User: The target is a DUF4288 domain-containing protein from Streptomyces, and the binder is a nanobody.

Target sequence: MSEWYVLVETNNGWSDGNWLLHDKVHVAGGREQAVARAEELTRSNVERRTGDDPHRGHLVFRTSETSWLLEFTKSRWSEPFDHATEDSSYARISVAELISSAEARPVERPAPEKGRLRRAFGG

Starting nanobody: QLQLVESGGGLVQAGGSLRLSCTASGSYKYIGWFRQGPGKEREFVAYINSSSGRTYYADSVKGRFTISRDNAKNTLYLQMNSLKSEDTAVYYCAAFSFGGDDLYAVWGKGTRVTVSS

The predicted pose of the binder on its target:
Amino acid sequence: MSEWYVLVETNNGWSDGNWLLHDKVHVAGGREQAVARAEELTRSNVERRTGDDPHRGHLVFRTSETSWLLEFTKSRWSEPFDHATEDSSYARISVAELISSAEARPVERPAPEKGRLRRAFGG
Amino acid sequence: QLQLVESGGGLVQAGGSLRLSCTASGSYKYIGWFRQGPGKEREFVAYINSSSGRTYYADSVKGRFTISRDNAKNTLYLQMNSLKSEDTAVYYCAAFSFGGDDLYAVWGKGTRVTVSS
């Protein structure tokens, strides 16, 4: 049975900033249901991040039939600046089908080195 | 901890050029240049928003100064052209980050630029 997800990646816009996989949202049904869920998540992210605050903004790009890039902005006034500055952060929302999976088996505790450990503790 | 090391200051003739460098040892949200001339308060010169890559300049330097970054070297540059005597100042590199709504700034020690007439 195909498994469809909406992937949400984020980037907080630091100078060494990386894209992080923030959420994998499973969607029951098929690709079309996942697209609908992704559009809903796009709207809710915009509402959550900007709301009614006039000093917050956003851009929403449809980058394909199944993917979106969101930019969020906030205007700030902080010393030592003599003007308003703008802070940006980003999200990517995309629809994906899970096509392969395997859980990593937890590593077992490594065996202590024979003799050396016992010798170090007098044993 | 984030540390900033400036270099490139010196004595230059009016109309000349100079390039300042600032190497950062960590990450930030904004980075830029500020200056303090003799008997004056510290003033903004230029900065880069690291998240958007956008640059901003004080009106007094627009068209003459260019701020840029080399991400591989984590180094900020300020190219100063058409220098004037009023550009004489100690230039400080500054990096900014946020914890919630609080701004945290780290300042370099400064590099002196003197523009002779």

Where do the two meet?

Reply: The site includes a target loop from N12 to D16, strand residues K74 and R76, a loop carrying P80, F81 and H83, and a strand with T85, E86, D87, S88 and Y90. Nanobody residues S27 to K29 lie along the first loop, while its F34, F44, Y47, F96 and W107 gather around the second. Numbering is sequential along each chain and follows no antibody scheme. All structures and binding outcomes here are computed predictions, not experimental measurements.

User: What does S27G do to the nanobody?

Reply: Predicted affinity stays about the same. Serine rests against target D16, whereas glycine reaches that residue with a backbone hydrogen bond, so the side chain appears dispensable. The starting design remains the current lead.

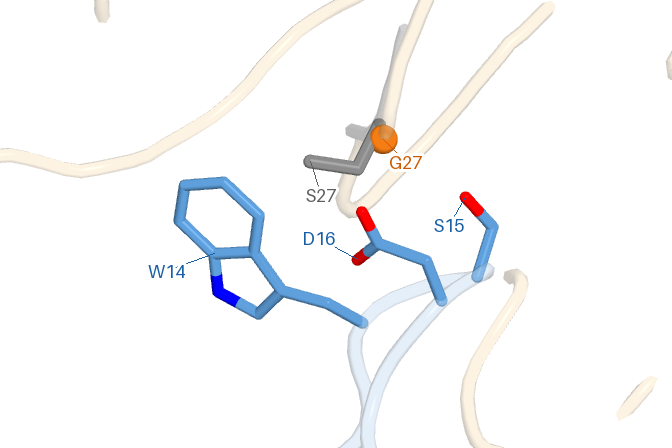
S27G is shown with the old side chain in gray, the new residue in orange, and target W14, S15 and D16 in blue. In every panel, a dashed line is a polar contact in that particular model; the text goes by what most predictions agree on, which may be fewer bonds.

User: How about Y30L?

Reply: Predicted affinity increases, and this design becomes the current lead. Tyrosine lies against target F81, T85, E86 and D87, hydrogen bonding to T85 and the backbone of E86 and D87. Leucine keeps only the packing against T85. Elsewhere, binder L103 gains contact with target F81, and binder S51 trades some contacts at target G13 and S88 for packing against Y90. A smaller hydrophobic side chain may let the surrounding interface settle better, even at the cost of hydrogen bonds.

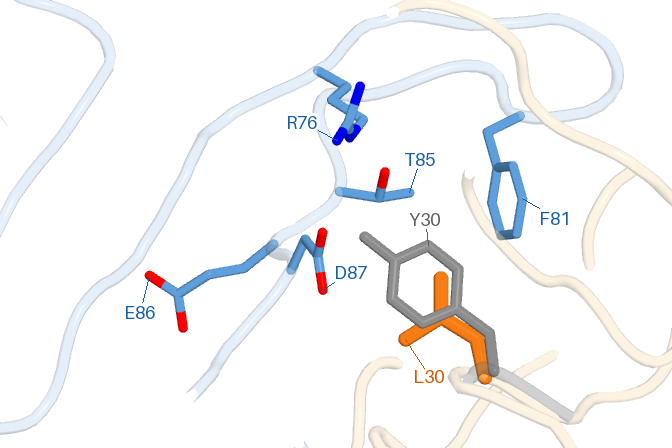
Y30L appears with target R76, F81, T85, E86 and D87.

User: What happens with F98Y?

Reply: The edit is expected to make little difference, so phenylalanine stays. Both rings sit against target R76 and D87, and the tyrosine hydroxyl adds a hydrogen bond to target T85. That bond may only repay the cost of taking the hydroxyl out of water.

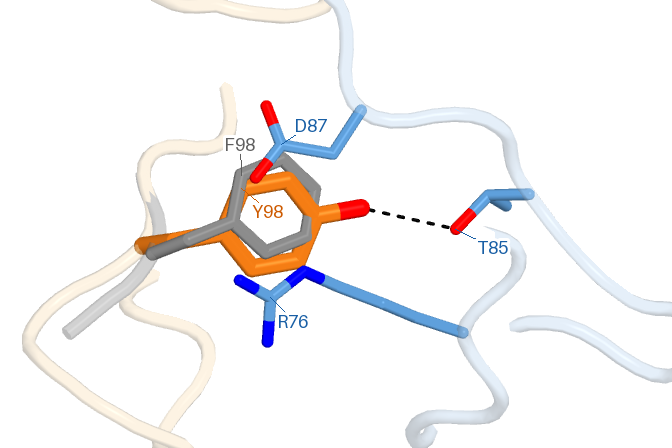
F98Y is drawn beside target R76, T85 and D87.

User: And S52V?

Reply: Predicted affinity is essentially unchanged, and the edit is not kept. Serine and valine both merely graze target Y90, so the added hydrophobic surface seems to have little to cover.

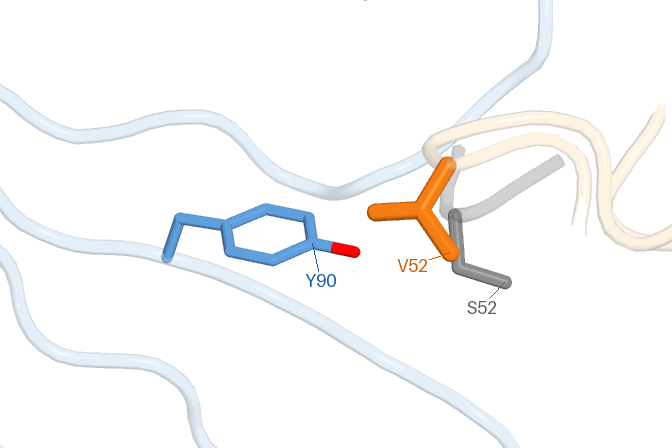
S52V is shown with target Y90.

User: How does D101E fare?

Reply: The modelled complex is about as stable as before. In the current lead, the aspartate has only marginal contact with target K74 and R76. Glutamate offers the same charge with a longer reach but engages them no more closely, and D101 stays.

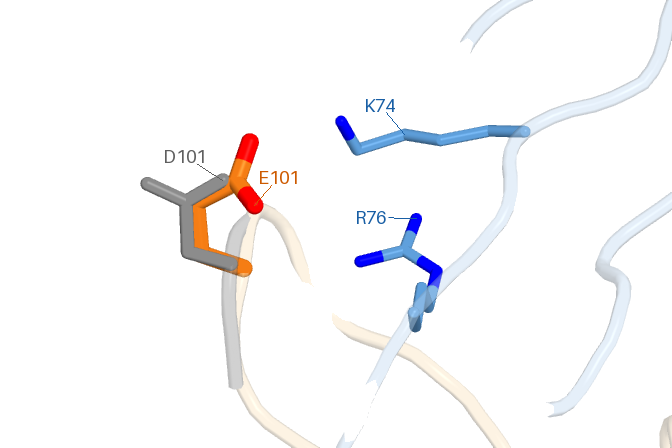
D101E appears with target K74 and R76.

User: What about D101G at the same position?

Reply: This is also predicted to be neutral, leaving the current lead in place. Glycine retains just a faint contact with target R76. Since the acid can be lengthened or removed, it probably contributes little in this design.

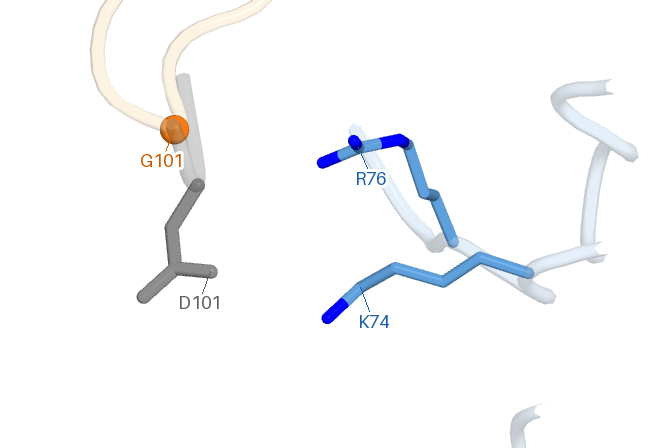
D101G is drawn with target K74 and R76.

User: What is the effect of G26S?

Reply: It is predicted to destabilize the complex severely, so glycine is retained. G26 only brushes target S15, and the serine design has no reliable placement on the target. The contacts do not explain the loss. One possibility is that this binder loop needs a backbone shape that glycine adopts more easily.

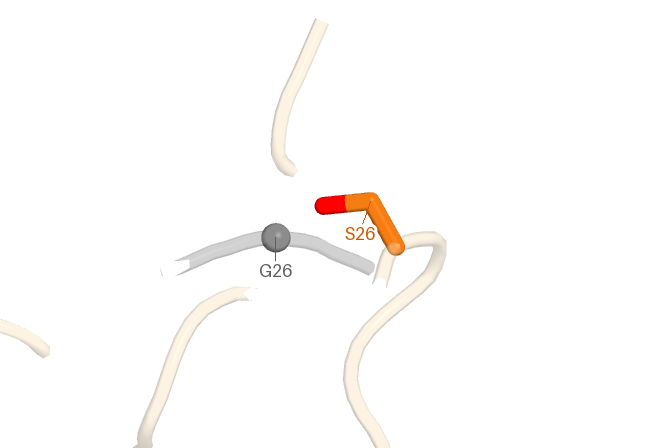
G26S is laid onto the earlier design's pose, with no target residue close enough to draw.

User: What does Y47S do?

Reply: Predicted affinity holds roughly level, and the current lead keeps its tyrosine. The ring covers target F81, H83 and T85, while serine scarcely reaches F81 and H83. Binder F44 picks up target D82 and binder Y56 picks up target H83, which may compensate.

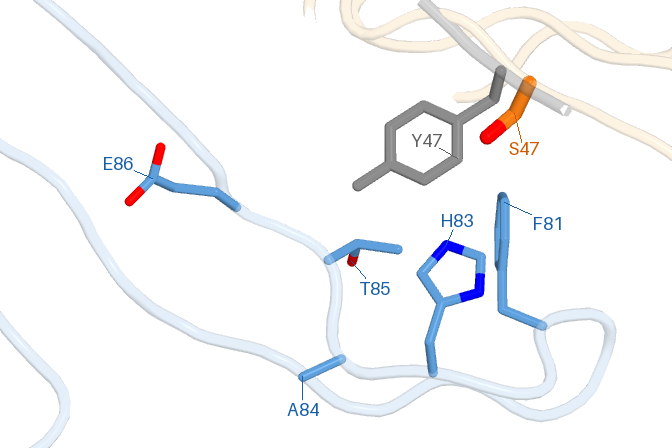
Y47S is shown among target F81, H83, A84, T85 and E86.

User: And K29D?

Reply: Predicted affinity decreases sharply, and the edit is dropped. Lysine forms a salt bridge with target D87, hydrogen bonds to the backbone of target N12 and S88, and lies along G13 and W14. With aspartate, no dependable binding arrangement emerges. A short, negative side chain would plausibly lose that packing and repel D87.

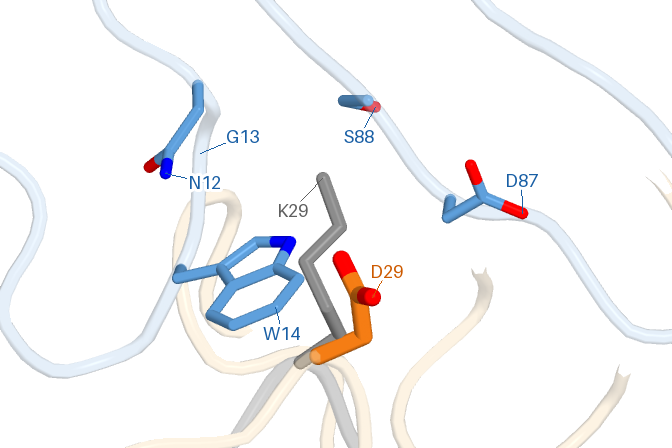
K29D appears with target N12, G13, W14, D87 and S88.

User: How does G100Q compare?

Reply: It is expected neither to help nor to hurt, so glycine stays. The glycine backbone hydrogen bonds to target R76, whereas glutamine only skims target K74 and R76. This design apparently tolerates losing that bond.

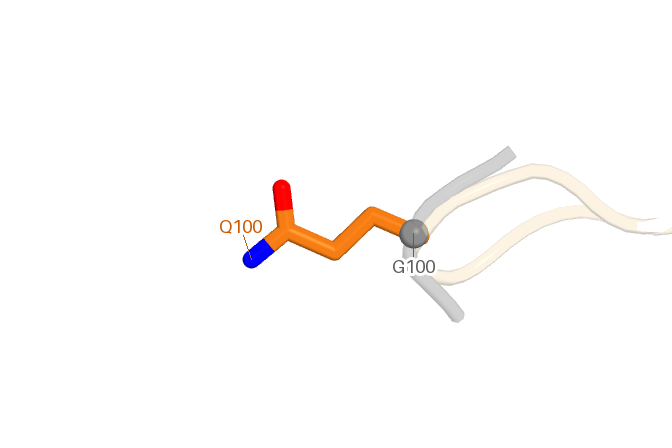
G100Q is shown with no target residue near enough to draw.

User: What comes of S51G?

Reply: The edit is predicted to stabilize the complex and joins Y30L in the current lead. Serine touches target G13 and Y90 and hydrogen bonds to Y90. Glycine uses its backbone to bond with both Y90 and the backbone of G13, while binder N49 gains a hydrogen bond to target S88. Removing the side chain probably lets the main chain fit more closely.

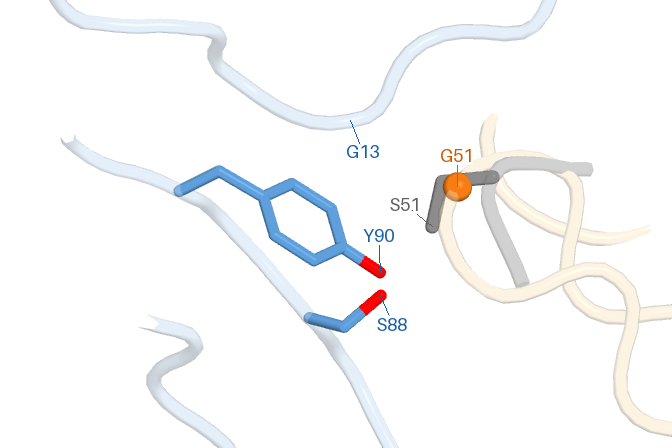
S51G is drawn with target G13, S88 and Y90.

User: What if that position then takes G51L?

Reply: That is expected to hurt, so G51 remains. Leucine packs against target G13, S88, S89 and Y90, but the backbone hydrogen bonds of glycine disappear. So do the bonds from binder N49 to target S88 and from binder S52 to target Y90. Close backbone approach seems to be worth more here than extra packing.

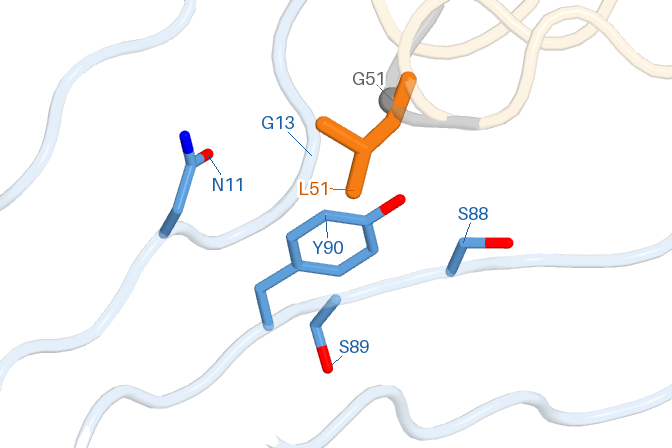
G51L is shown among target N11, G13, S88, S89 and Y90.

User: How about G99D?

Reply: Predicted affinity increases, making Y30L/S51G/G99D the current lead. Neither glycine nor aspartate holds a persistent contact with the target. However, binder K29 and L30 gain packing against target D87, and binder Y47 gains a hydrogen bond to the backbone of target E86. The benefit may be indirect, perhaps through loop shape, but the contacts leave its cause open.

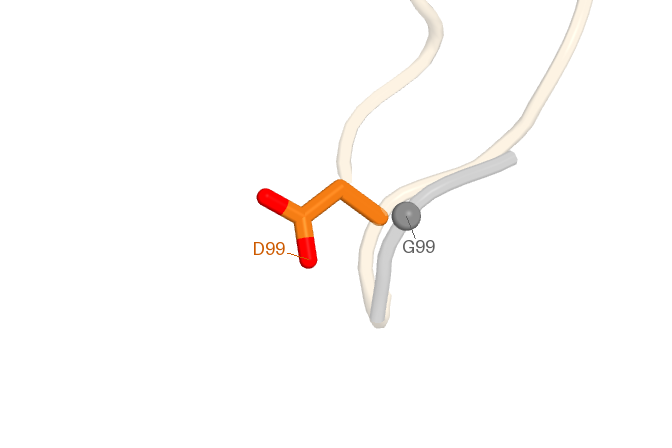
G99D appears with no target residue close enough to draw.

User: What does G100Y do?

Reply: It is predicted to destabilize the complex and is not carried forward. The backbone hydrogen bond to target R76 survives, and binder D101 gains a salt bridge with target K74. Yet binder K29, L30 and N49 all lose packing against target D87, suggesting that the bulky ring shifts the fit elsewhere.

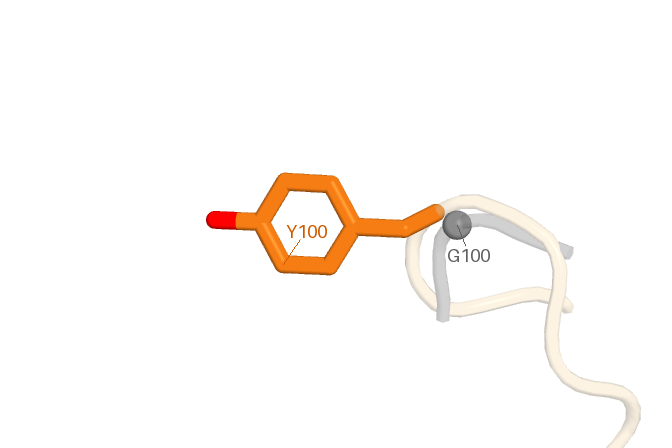
G100Y is shown without target residues, as none is close enough.

User: And N49Y?

Reply: Predicted affinity decreases by a large margin, so asparagine stays. It hydrogen bonds to target S88 and the E86 backbone while resting against D87. Tyrosine keeps the backbone bond and leans on E86, but gives up the other contacts. Binder K29 and L30 also lose their packing against D87. Despite some new contacts elsewhere, the ring seems too large for this polar spot.

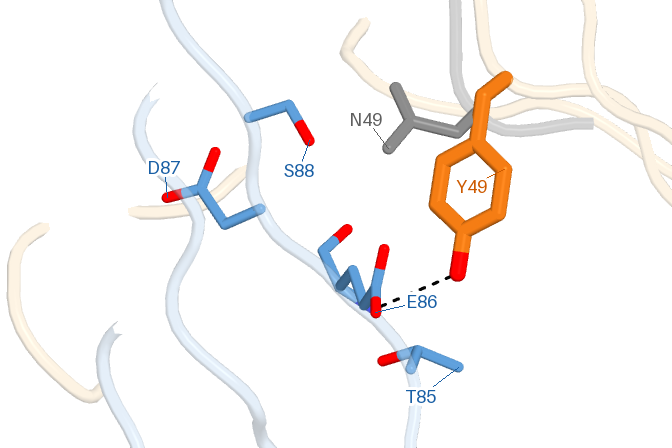
N49Y is drawn beside target T85, E86, D87 and S88.

User: What happens with Y47L?

Reply: This is expected to hurt badly, and the current lead stands. Tyrosine now packs against target F81 and T85 and bonds to the E86 backbone, while leucine keeps only F81. Binder Y56 takes over the lost contacts, but binder K29, L30 and N49 lose packing against target D87. Serine is tolerated here in an earlier design, where Y47 lacks the E86 bond, so the cost may depend on the surrounding edits or on leucine's branched shape.

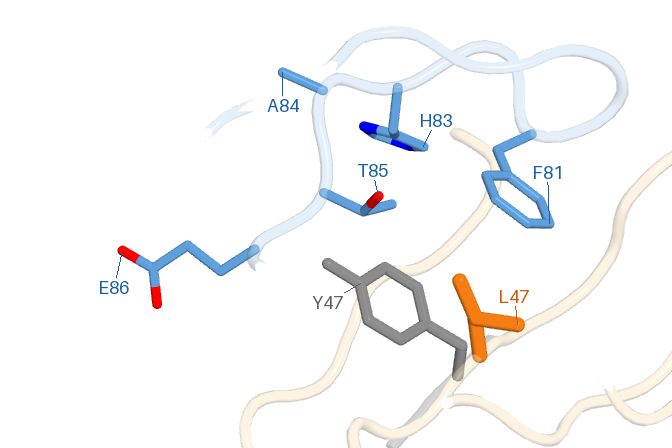
Y47L appears with target F81, H83, A84, T85 and E86.

User: How does K29I fare?

Reply: It is expected to help, and it enters the current lead. Isoleucine keeps lysine's packing against target G13, W14 and D87 while giving up the salt bridge and hydrogen bonds. Binder F98 gains contact with target W14, binder L103 meets target R76, and binder D101 pairs with target K74, though binder G51 loses its bond to target Y90. Taken with K29D, this suggests that nonpolar packing matters more here than positive charge.

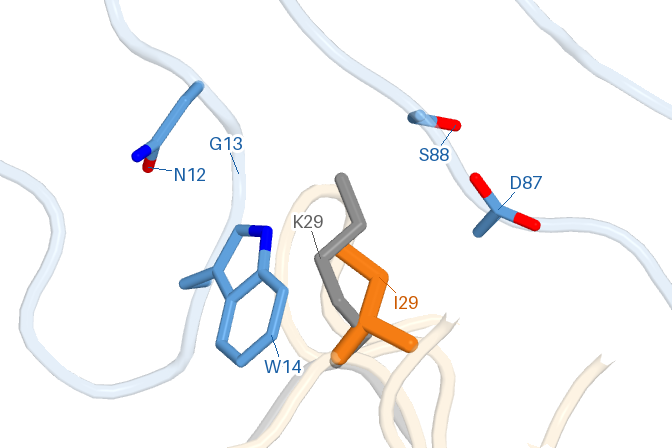
K29I is shown with target N12, G13, W14, D87 and S88.

User: What about G100E?

Reply: The edit is predicted to destabilize the complex greatly, so glycine stays. Its backbone bonds to target R76, whereas the glutamate design cannot be placed with confidence, leaving no contacts to explain the loss. Since glutamine is tolerated in an earlier design, crowding another negative charge between binder D99 and D101 is a possible cause.

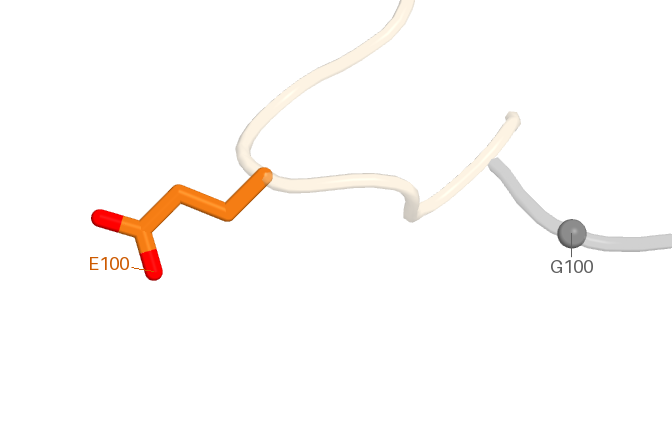
G100E is laid onto the earlier design's pose, with no target residue near enough to draw.

User: And R54K?

Reply: Predicted affinity hardly moves, and arginine is retained. Both side chains form a salt bridge with target E86, so either positive group appears to serve.

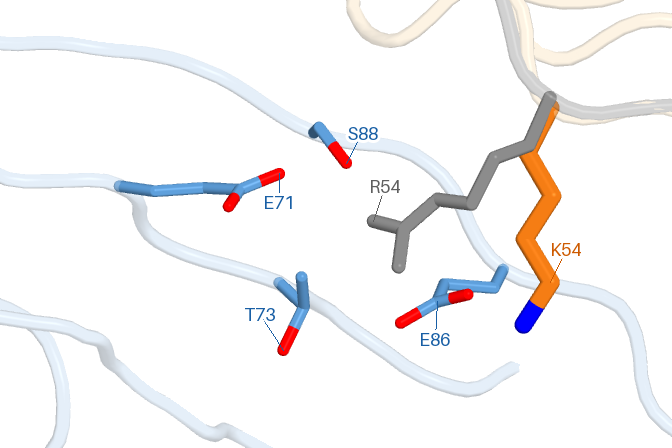
R54K is drawn with target E71, T73, E86 and S88.

User: Which design is best overall?

Reply: It is K29I/Y30L/S51G/G99D, which has a confidently modelled interface and much higher predicted affinity than the starting nanobody.

Final sequence: QLQLVESGGGLVQAGGSLRLSCTASGSYILIGWFRQGPGKEREFVAYINSGSGRTYYADSVKGRFTISRDNAKNTLYLQMNSLKSEDTAVYYCAAFSFDGDDLYAVWGKGTRVTVSS

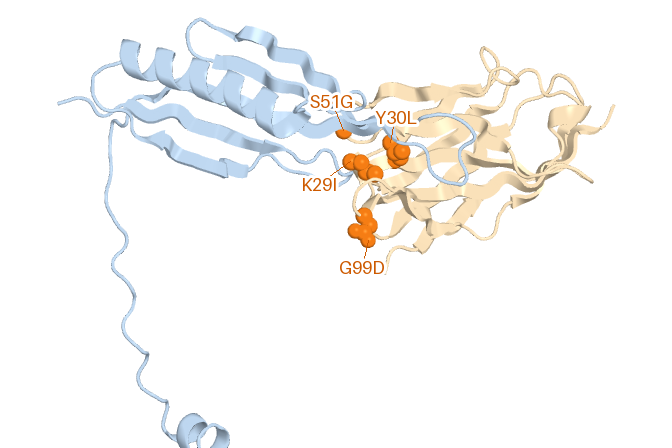
The whole final complex shows the target in pale blue and the binder in pale orange, with side chains that differ from the start as orange spheres.

User: What does this target want from a binder?

Reply: The predictions favor a close fit against the target's G13 to D16 loop and T85 to S88 strand. On the binder, that means medium-sized hydrophobic residues at 29 and 30, a compact hydrogen-bonding asparagine at 49, and glycine at 51 for backbone pairing with target G13. Binder Y28 adds backbone bonds to target S15, and a positive residue at 54 pairs with target E86. The binder's aromatic F34, F44, Y47, F96 and W107 enclose target P80 and F81, although only Y47 among them is probed by an edit. Aspartate is favored at binder position 99 without a steady contact of its own.

In the binder, the predictions argue against aspartate at 29, bulky replacements at 49 and 51, leucine at 47, serine at 26, and tyrosine or glutamate at 100. The substitutions tried at 27, 52, 98 and 101 change little. An added hydrogen bond or salt bridge does not by itself raise predicted affinity, and several unfavorable designs share a loss of packing around target D87, which makes that packing look worth preserving.